Reshaping a minibinder for the topology modulation protein

Our target was the topology modulation protein: MGPPDSRTSLRWSTMKKVAIVGCGGSGKSHVARELGRILDAPVTHLDAAFYDDEWNALPMDKFTDVQRELVAQPRWVIDGNYNLPLQVRLEACDTVVLMDVSTVAALYGIFSRQIRHGAGHKGNGVHNRIHWGVIKYVATYRRKMRPRVMAKIEEFGSGTDVVLLANRRQTRRWLRKVAAEQS

We began with this helical minibinder of 71 residues: SEEEYIRNEEAAVKYMVKFNALAMKKLREKGMAEELLELLEEITLELEEAVEYGKDAEAIYEKYKAKVNAL

In silico complex, binder last:
Amino acid sequence: MGPPDSRTSLRWSTMKKVAIVGCGGSGKSHVARELGRILDAPVTHLDAAFYDDEWNALPMDKFTDVQRELVAQPRWVIDGNYNLPLQVRLEACDTVVLMDVSTVAALYGIFSRQIRHGAGHKGNGVHNRIHWGVIKYVATYRRKMRPRVMAKIEEFGSGTDVVLLANRRQTRRWLRKVAAEQS
Amino acid sequence: SEEEYIRNEEAAVKYMVKFNALAMKKLREKGMAEELLELLEEITLELEEAVEYGKDAEAIYEKYKAKVNAL
């Protein structure tokens, strides 16, 4: 049920190439940074690779080429949730981590940022507004996107370790286990 | 069951949204962002357990509402 059972082996001691998927607010970037530190591996956040300096989306073929270059490296952690390019990561990774967080956990991420931004802006209000479409998107992500991601994993991730992280407790426990196995 | 999990999740989401509205009101009135962030984290953990184990999400919310009001 959650992270793999630690009693089975030093399963994570050879982990080198990790794809992390999940919606915004799910904590995937945090997990990516922690894994990069633990594994001593370069970290790429595909949102930054997806847009140029003026926030224009890269063409899909260029986005795919960026991924091909990244996955050719001997060690990597890549977070992102783009289904067509996801095949590139899945065929190259040894581990895929799905941030399968509850809606409550995703809302925590959104609401904590809102409280922090409100404190930082001294009440100008620009960052204090809740867009209800964002709440609805997060509330439906698990039902709508999860089946699509799992289907891609099944199709392209044969032989890959699959990790489902459903909440912050499971995530912390799993990261500690991975770290312990690197010693 | 799946239906029970969905009902538990819907209740937890409802009260998470209500808590955030209360917290944002307190933030506007008195600030206290760090205290509110601590309460947000605490209610999040309890509401996650409510989804998992079927605990009373409304009772959890009322406990944290009282804590926010006491700030």

The site was a largely helical surface of the target. The binder's first helix ran from T103 past L107 and F111 to I115, while its second helix covered V104, Y108, S112 and I115. As we go, residues numbered above 100 are the target's, and the others are the binder's. Every structure and binding effect here was computed, and none was measured. Each candidate was made from the best design so far and compared with it.

We start with Y5W, M24I and L36Q, which made predicted binding much weaker. Y5 had made no lasting contact, but M24 had rested on Q114 and I115, and L36 on I115. A polar glutamine may have suited that greasy spot poorly, but the candidate could not be placed reliably, so the cause stayed open.

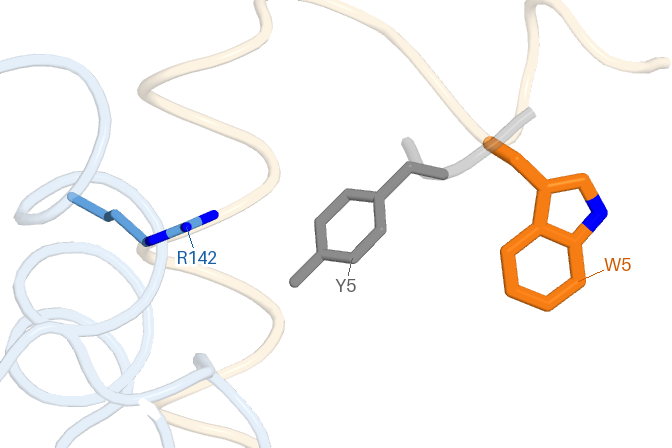
Y5W near target R142, overlaid on the earlier pose, with the old side chain gray, the new one orange and target residues blue. Dashes in these pictures mark polar contacts in a single prediction; the description keeps to bonds found in a majority of the models.

With E9T, L37E and E41Q, the binder was predicted to bind more weakly. The shorter T9 lost the hydrogen bond to T103. On the second helix, E37 traded leucine's packing against I115 for a hydrogen bond to S112 and a salt bridge to R116, while Q41 stayed on Y108. Polar groups must shed water to pair up, so the new bonds may not have repaid the losses.

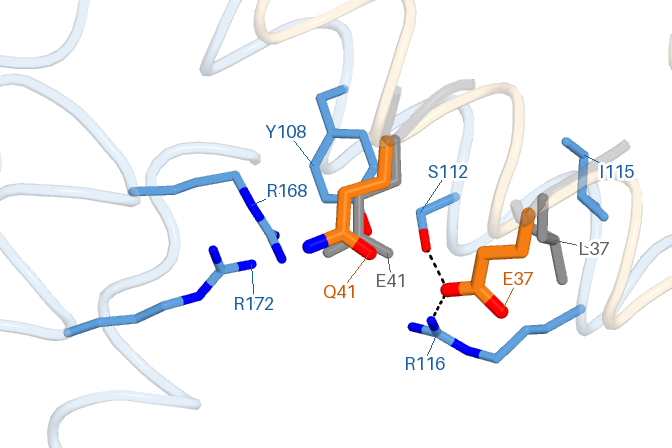
L37E and E41Q with target Y108, S112, I115 and R116.

Next came A12Y and A23Y on the first helix, and predicted binding was weaker. Both alanines had only grazed the target. Y12 now reached V104 and L107, and Y23 lay against F111 and I115, hydrogen bonding to Q114 and the F111 backbone. But M16 and E41 left Y108, and M24 left I115, suggesting that the rings displaced existing packing.

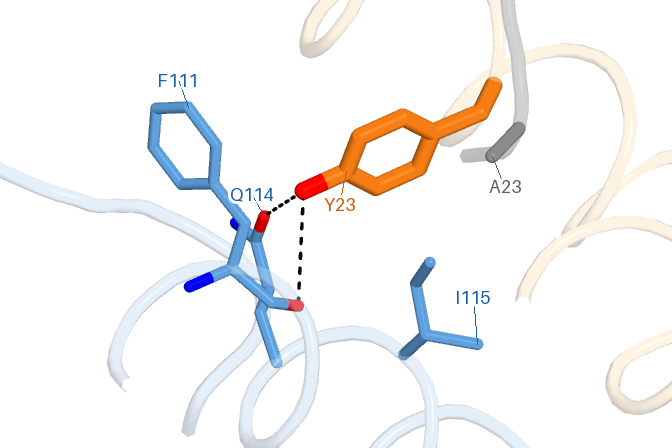
A23Y with target F111, Q114 and I115.

M16E, M24F and E41D left predicted binding about the same. E16 kept methionine's contacts with V104, L107 and F111 and hydrogen bonded to the Y108 backbone. F24 exchanged I115 for N128, and D41 remained on Y108. Gains and losses may have balanced.

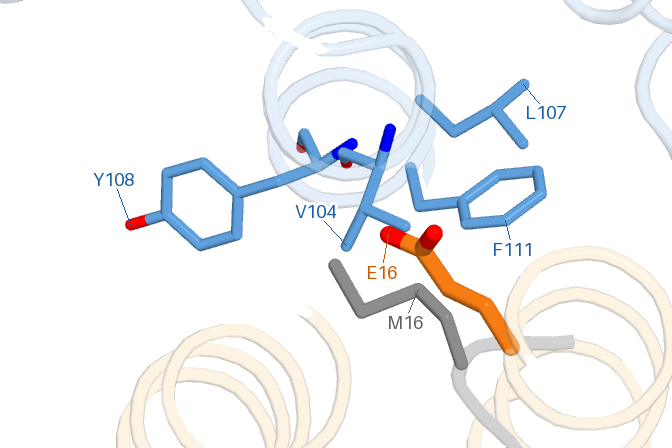
M16E with target V104, L107, Y108 and F111.

A candidate carrying M16T and E41Q was predicted to bind about as tightly as the starting design. Threonine gave up V104 and Y108 but held L107 and F111, and Q41 still met Y108. Methionine's full reach was apparently dispensable.

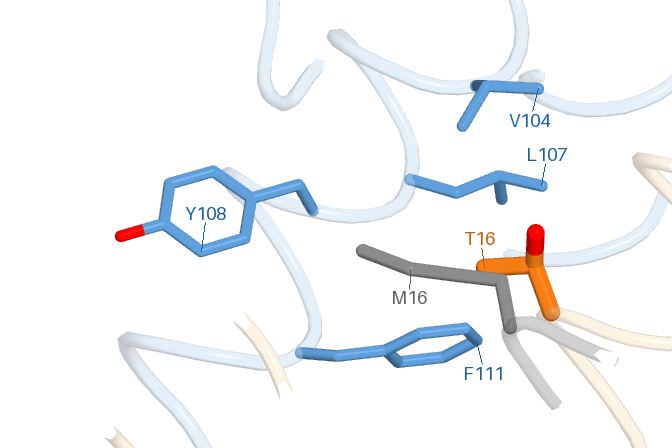
M16T beside target V104, L107, Y108 and F111.

When V13S, M16K and E41Q came together, predicted binding was much weaker. No dependable placement emerged, so new contacts could not be read. V13 had sat on T103 and L107, next to M16 on the hydrophobic patch. Since E41Q had just been tolerated, the likelier culprits were the polar serine, the charged lysine or both.

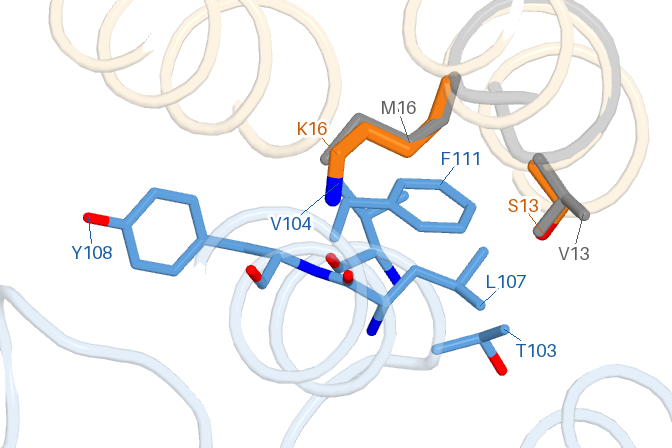
M16K and V13S overlaid on the earlier pose, with target T103, L107, Y108 and F111.

L37A and E41K made little difference to predicted binding. Alanine lost most of leucine's contact with S112 and I115, but L40 picked up I115, perhaps compensating. K41 lay against Y108 despite the reversed charge. The starting design remained the best design so far.

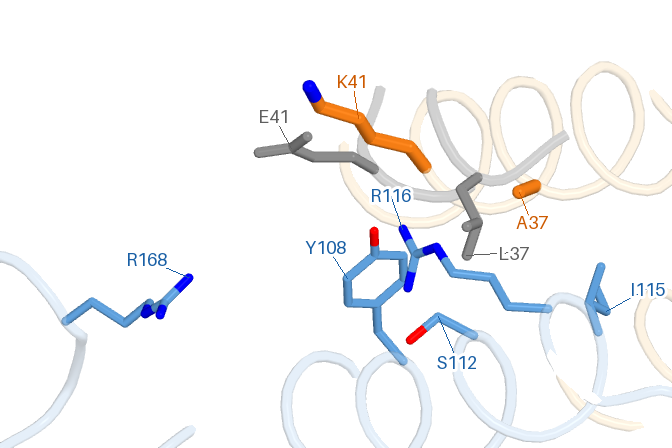
L37A and E41K with target Y108, S112, I115 and R168.

With E10K and A33L, the binder was predicted to bind more tightly. On the second helix, A33 had only brushed I115 and A119, whereas leucine settled against I115. T44 also gained V104. Position 10 made no lasting contact either way, so added hydrophobic packing was the plausible explanation, although neither change was tested alone. Both were carried forward.

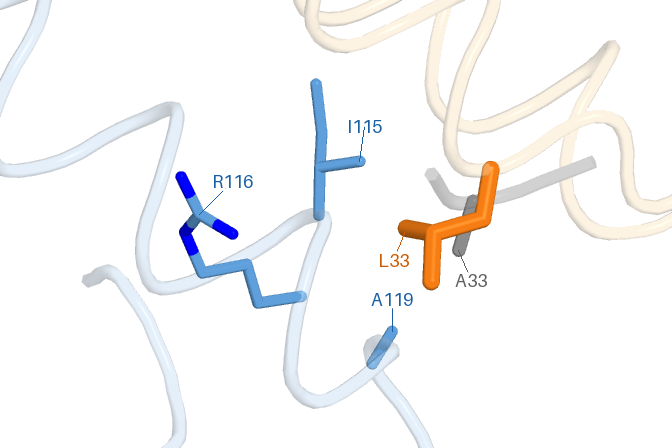
A33L with target I115, R116 and A119.

On that background, V13Y and L33N made predicted binding much weaker. Tyrosine added T103 and I135 to valine's contacts, by then L107 and A139, while N33 replaced packing on I115 with a hydrogen bond to its backbone. M24 lost I115, T44 lost V104, and E48 lost a hydrogen bond to S102. The bulky ring may have unsettled the fit just as asparagine removed hydrophobic cover.

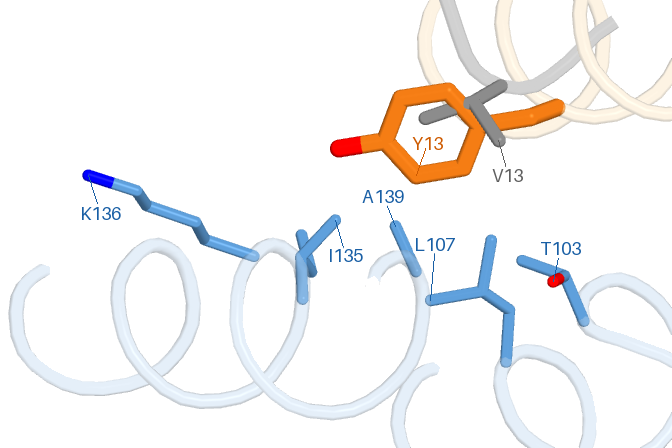
V13Y with target T103, L107, I135 and A139.

For A12K and M16W, predicted binding was weaker. Lysine, like alanine, hardly reached the target. Tryptophan swapped F111 for I130, and the binder shifted, losing the packing of E9 on T103 and V13 on L107, along with the hydrogen bond from N20 to Q114. The large ring probably did not fit the earlier arrangement.

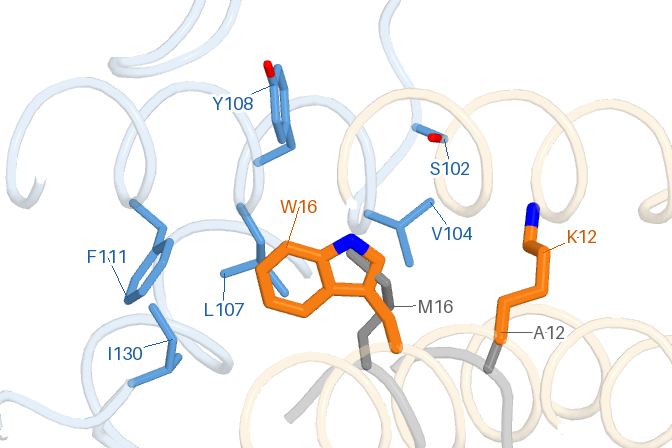
M16W and A12K with target V104, L107, Y108, F111 and I130.

The candidate with Y5W, I6V and V13I was predicted to bind more weakly. W5 lost tyrosine's faint contact with R142, and the shorter V6 no longer reached R143. I13 added T103, but E9 stopped packing there and T44 left V104. Either the lost contacts near the helix's start or extra bulk at 13 could have been responsible.

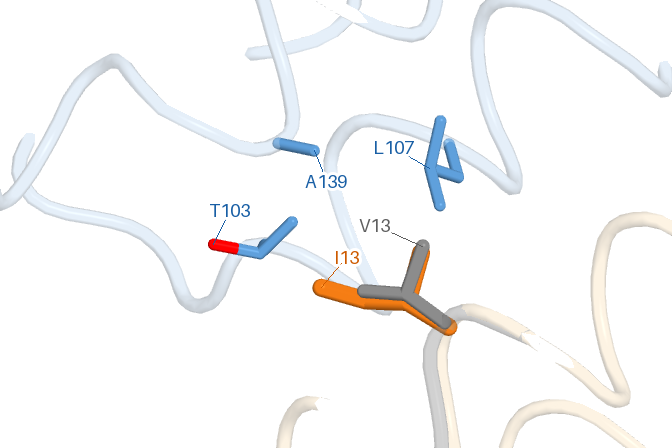
V13I with target T103, L107 and A139.

After K10R, L27A and E41R, predicted binding was essentially unchanged. R10 sat near the similarly charged R143, positions 27 and 33 both let go of I115, and R41 kept Y108 but lost glutamate's salt bridge to R168. These looked like costs, so the contacts did not explain the result.

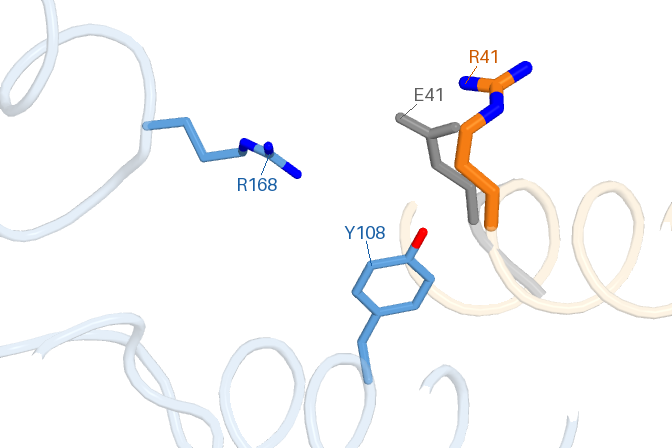
E41R with target Y108 and R168.

Then came M24D, I43L and K67E, and predicted binding held level. Aspartate gave up methionine's contacts with Q114 and I115, suggesting that they contributed little. Position 43, and position 67 on the third helix, had no persistent target contact before or after.

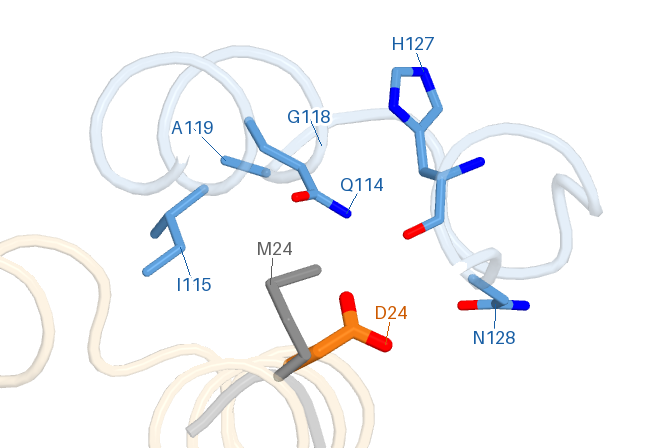
M24D with target Q114, I115, G118 and N128.

N20A, E38K and E41Y made predicted binding stronger. A20 stayed on F111 without asparagine's hydrogen bond to Q114, and Y41 stayed on Y108 without the salt bridge to R168. Position 38 remained out of contact. Meanwhile M24 moved from I115 to I130, L27 gained A119, and M16 lost V104. Less polar partners may have suited the two target rings, though no single change could be credited. All three entered the best design so far.

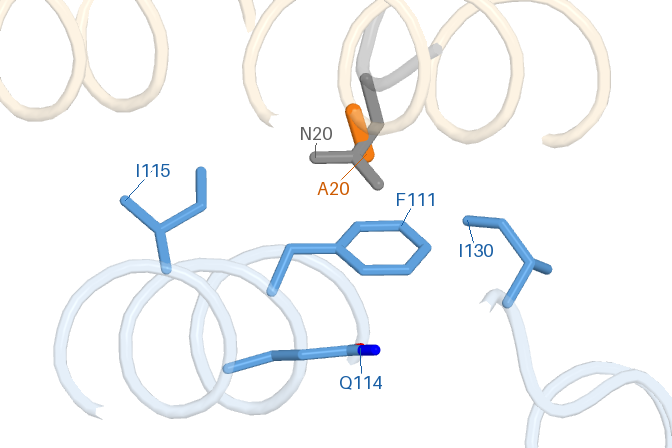
N20A with target F111, Q114, I115 and I130.

Adding M16I and L27A gave comparable predicted binding. Isoleucine preserved methionine's hydrophobic contacts with L107, Y108 and F111. A27 lost I115, G118 and A119, and L33 came off I115, with no evident cost that the contacts could account for.

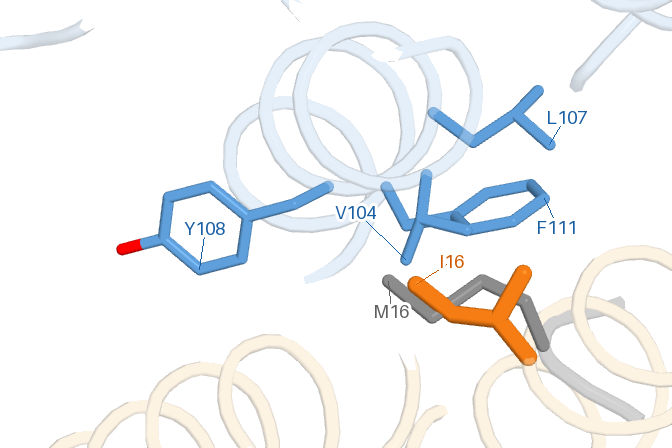
M16I with target V104, L107, Y108 and F111.

With A23L and T44I, the binder was predicted to bind more weakly. L23 made fuller contact with I115 than alanine had, I44 kept threonine's partners V104 and Y108, and M16 regained V104. The contacts offered no clear reason, though crowding was possible.

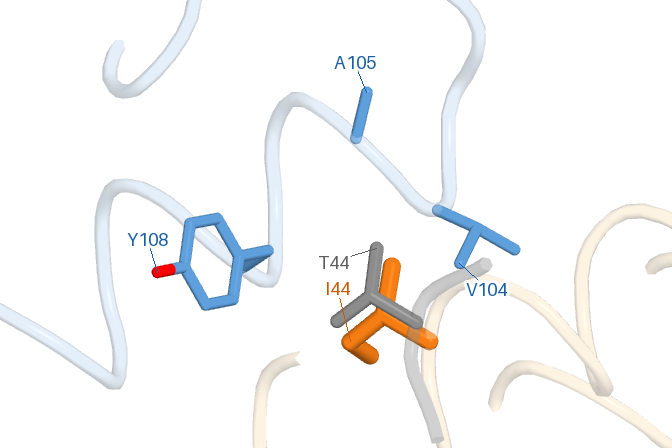
T44I with target V104, A105 and Y108.

The best design overall combined E10K, N20A, A33L, E38K and E41Y. It was predicted to bind more tightly than the start, with a confidently modelled interface.

Its sequence was: SEEEYIRNEKAAVKYMVKFAALAMKKLREKGMLEELLKLLYEITLELEEAVEYGKDAEAIYEKYKAKVNAL

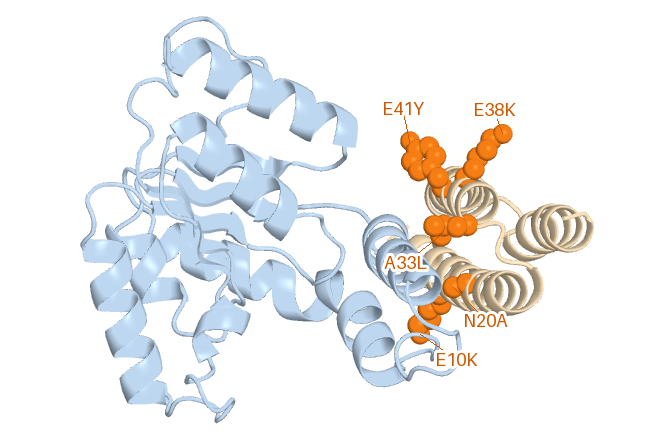
The final complex, with the target pale blue, the binder pale orange and side chains that differ from the start as orange spheres.

So what did this target want? The predictions favored a mostly hydrophobic face across two helices. On the first, V13, M16, V17 and a small A20 covered L107 and F111, with V17 also reaching I130 and W132. On the second, L40, Y41 and T44 gathered around Y108, while L33 and L37 covered I115. At one end, E9 and E48 hydrogen bonded to T103 and S102, respectively.

The predictions allowed variety at positions 24 and 41, alanine at 27 or 37, and several medium-sized side chains at 16. Because changes always came in groups, the warnings were less certain. The predictions favored keeping valine at 13, keeping 12 and 23 small, avoiding lysine or tryptophan at 16, and not replacing the leucines at 33, 36 and 37 with polar side chains, even where that offered a new hydrogen bond or salt bridge.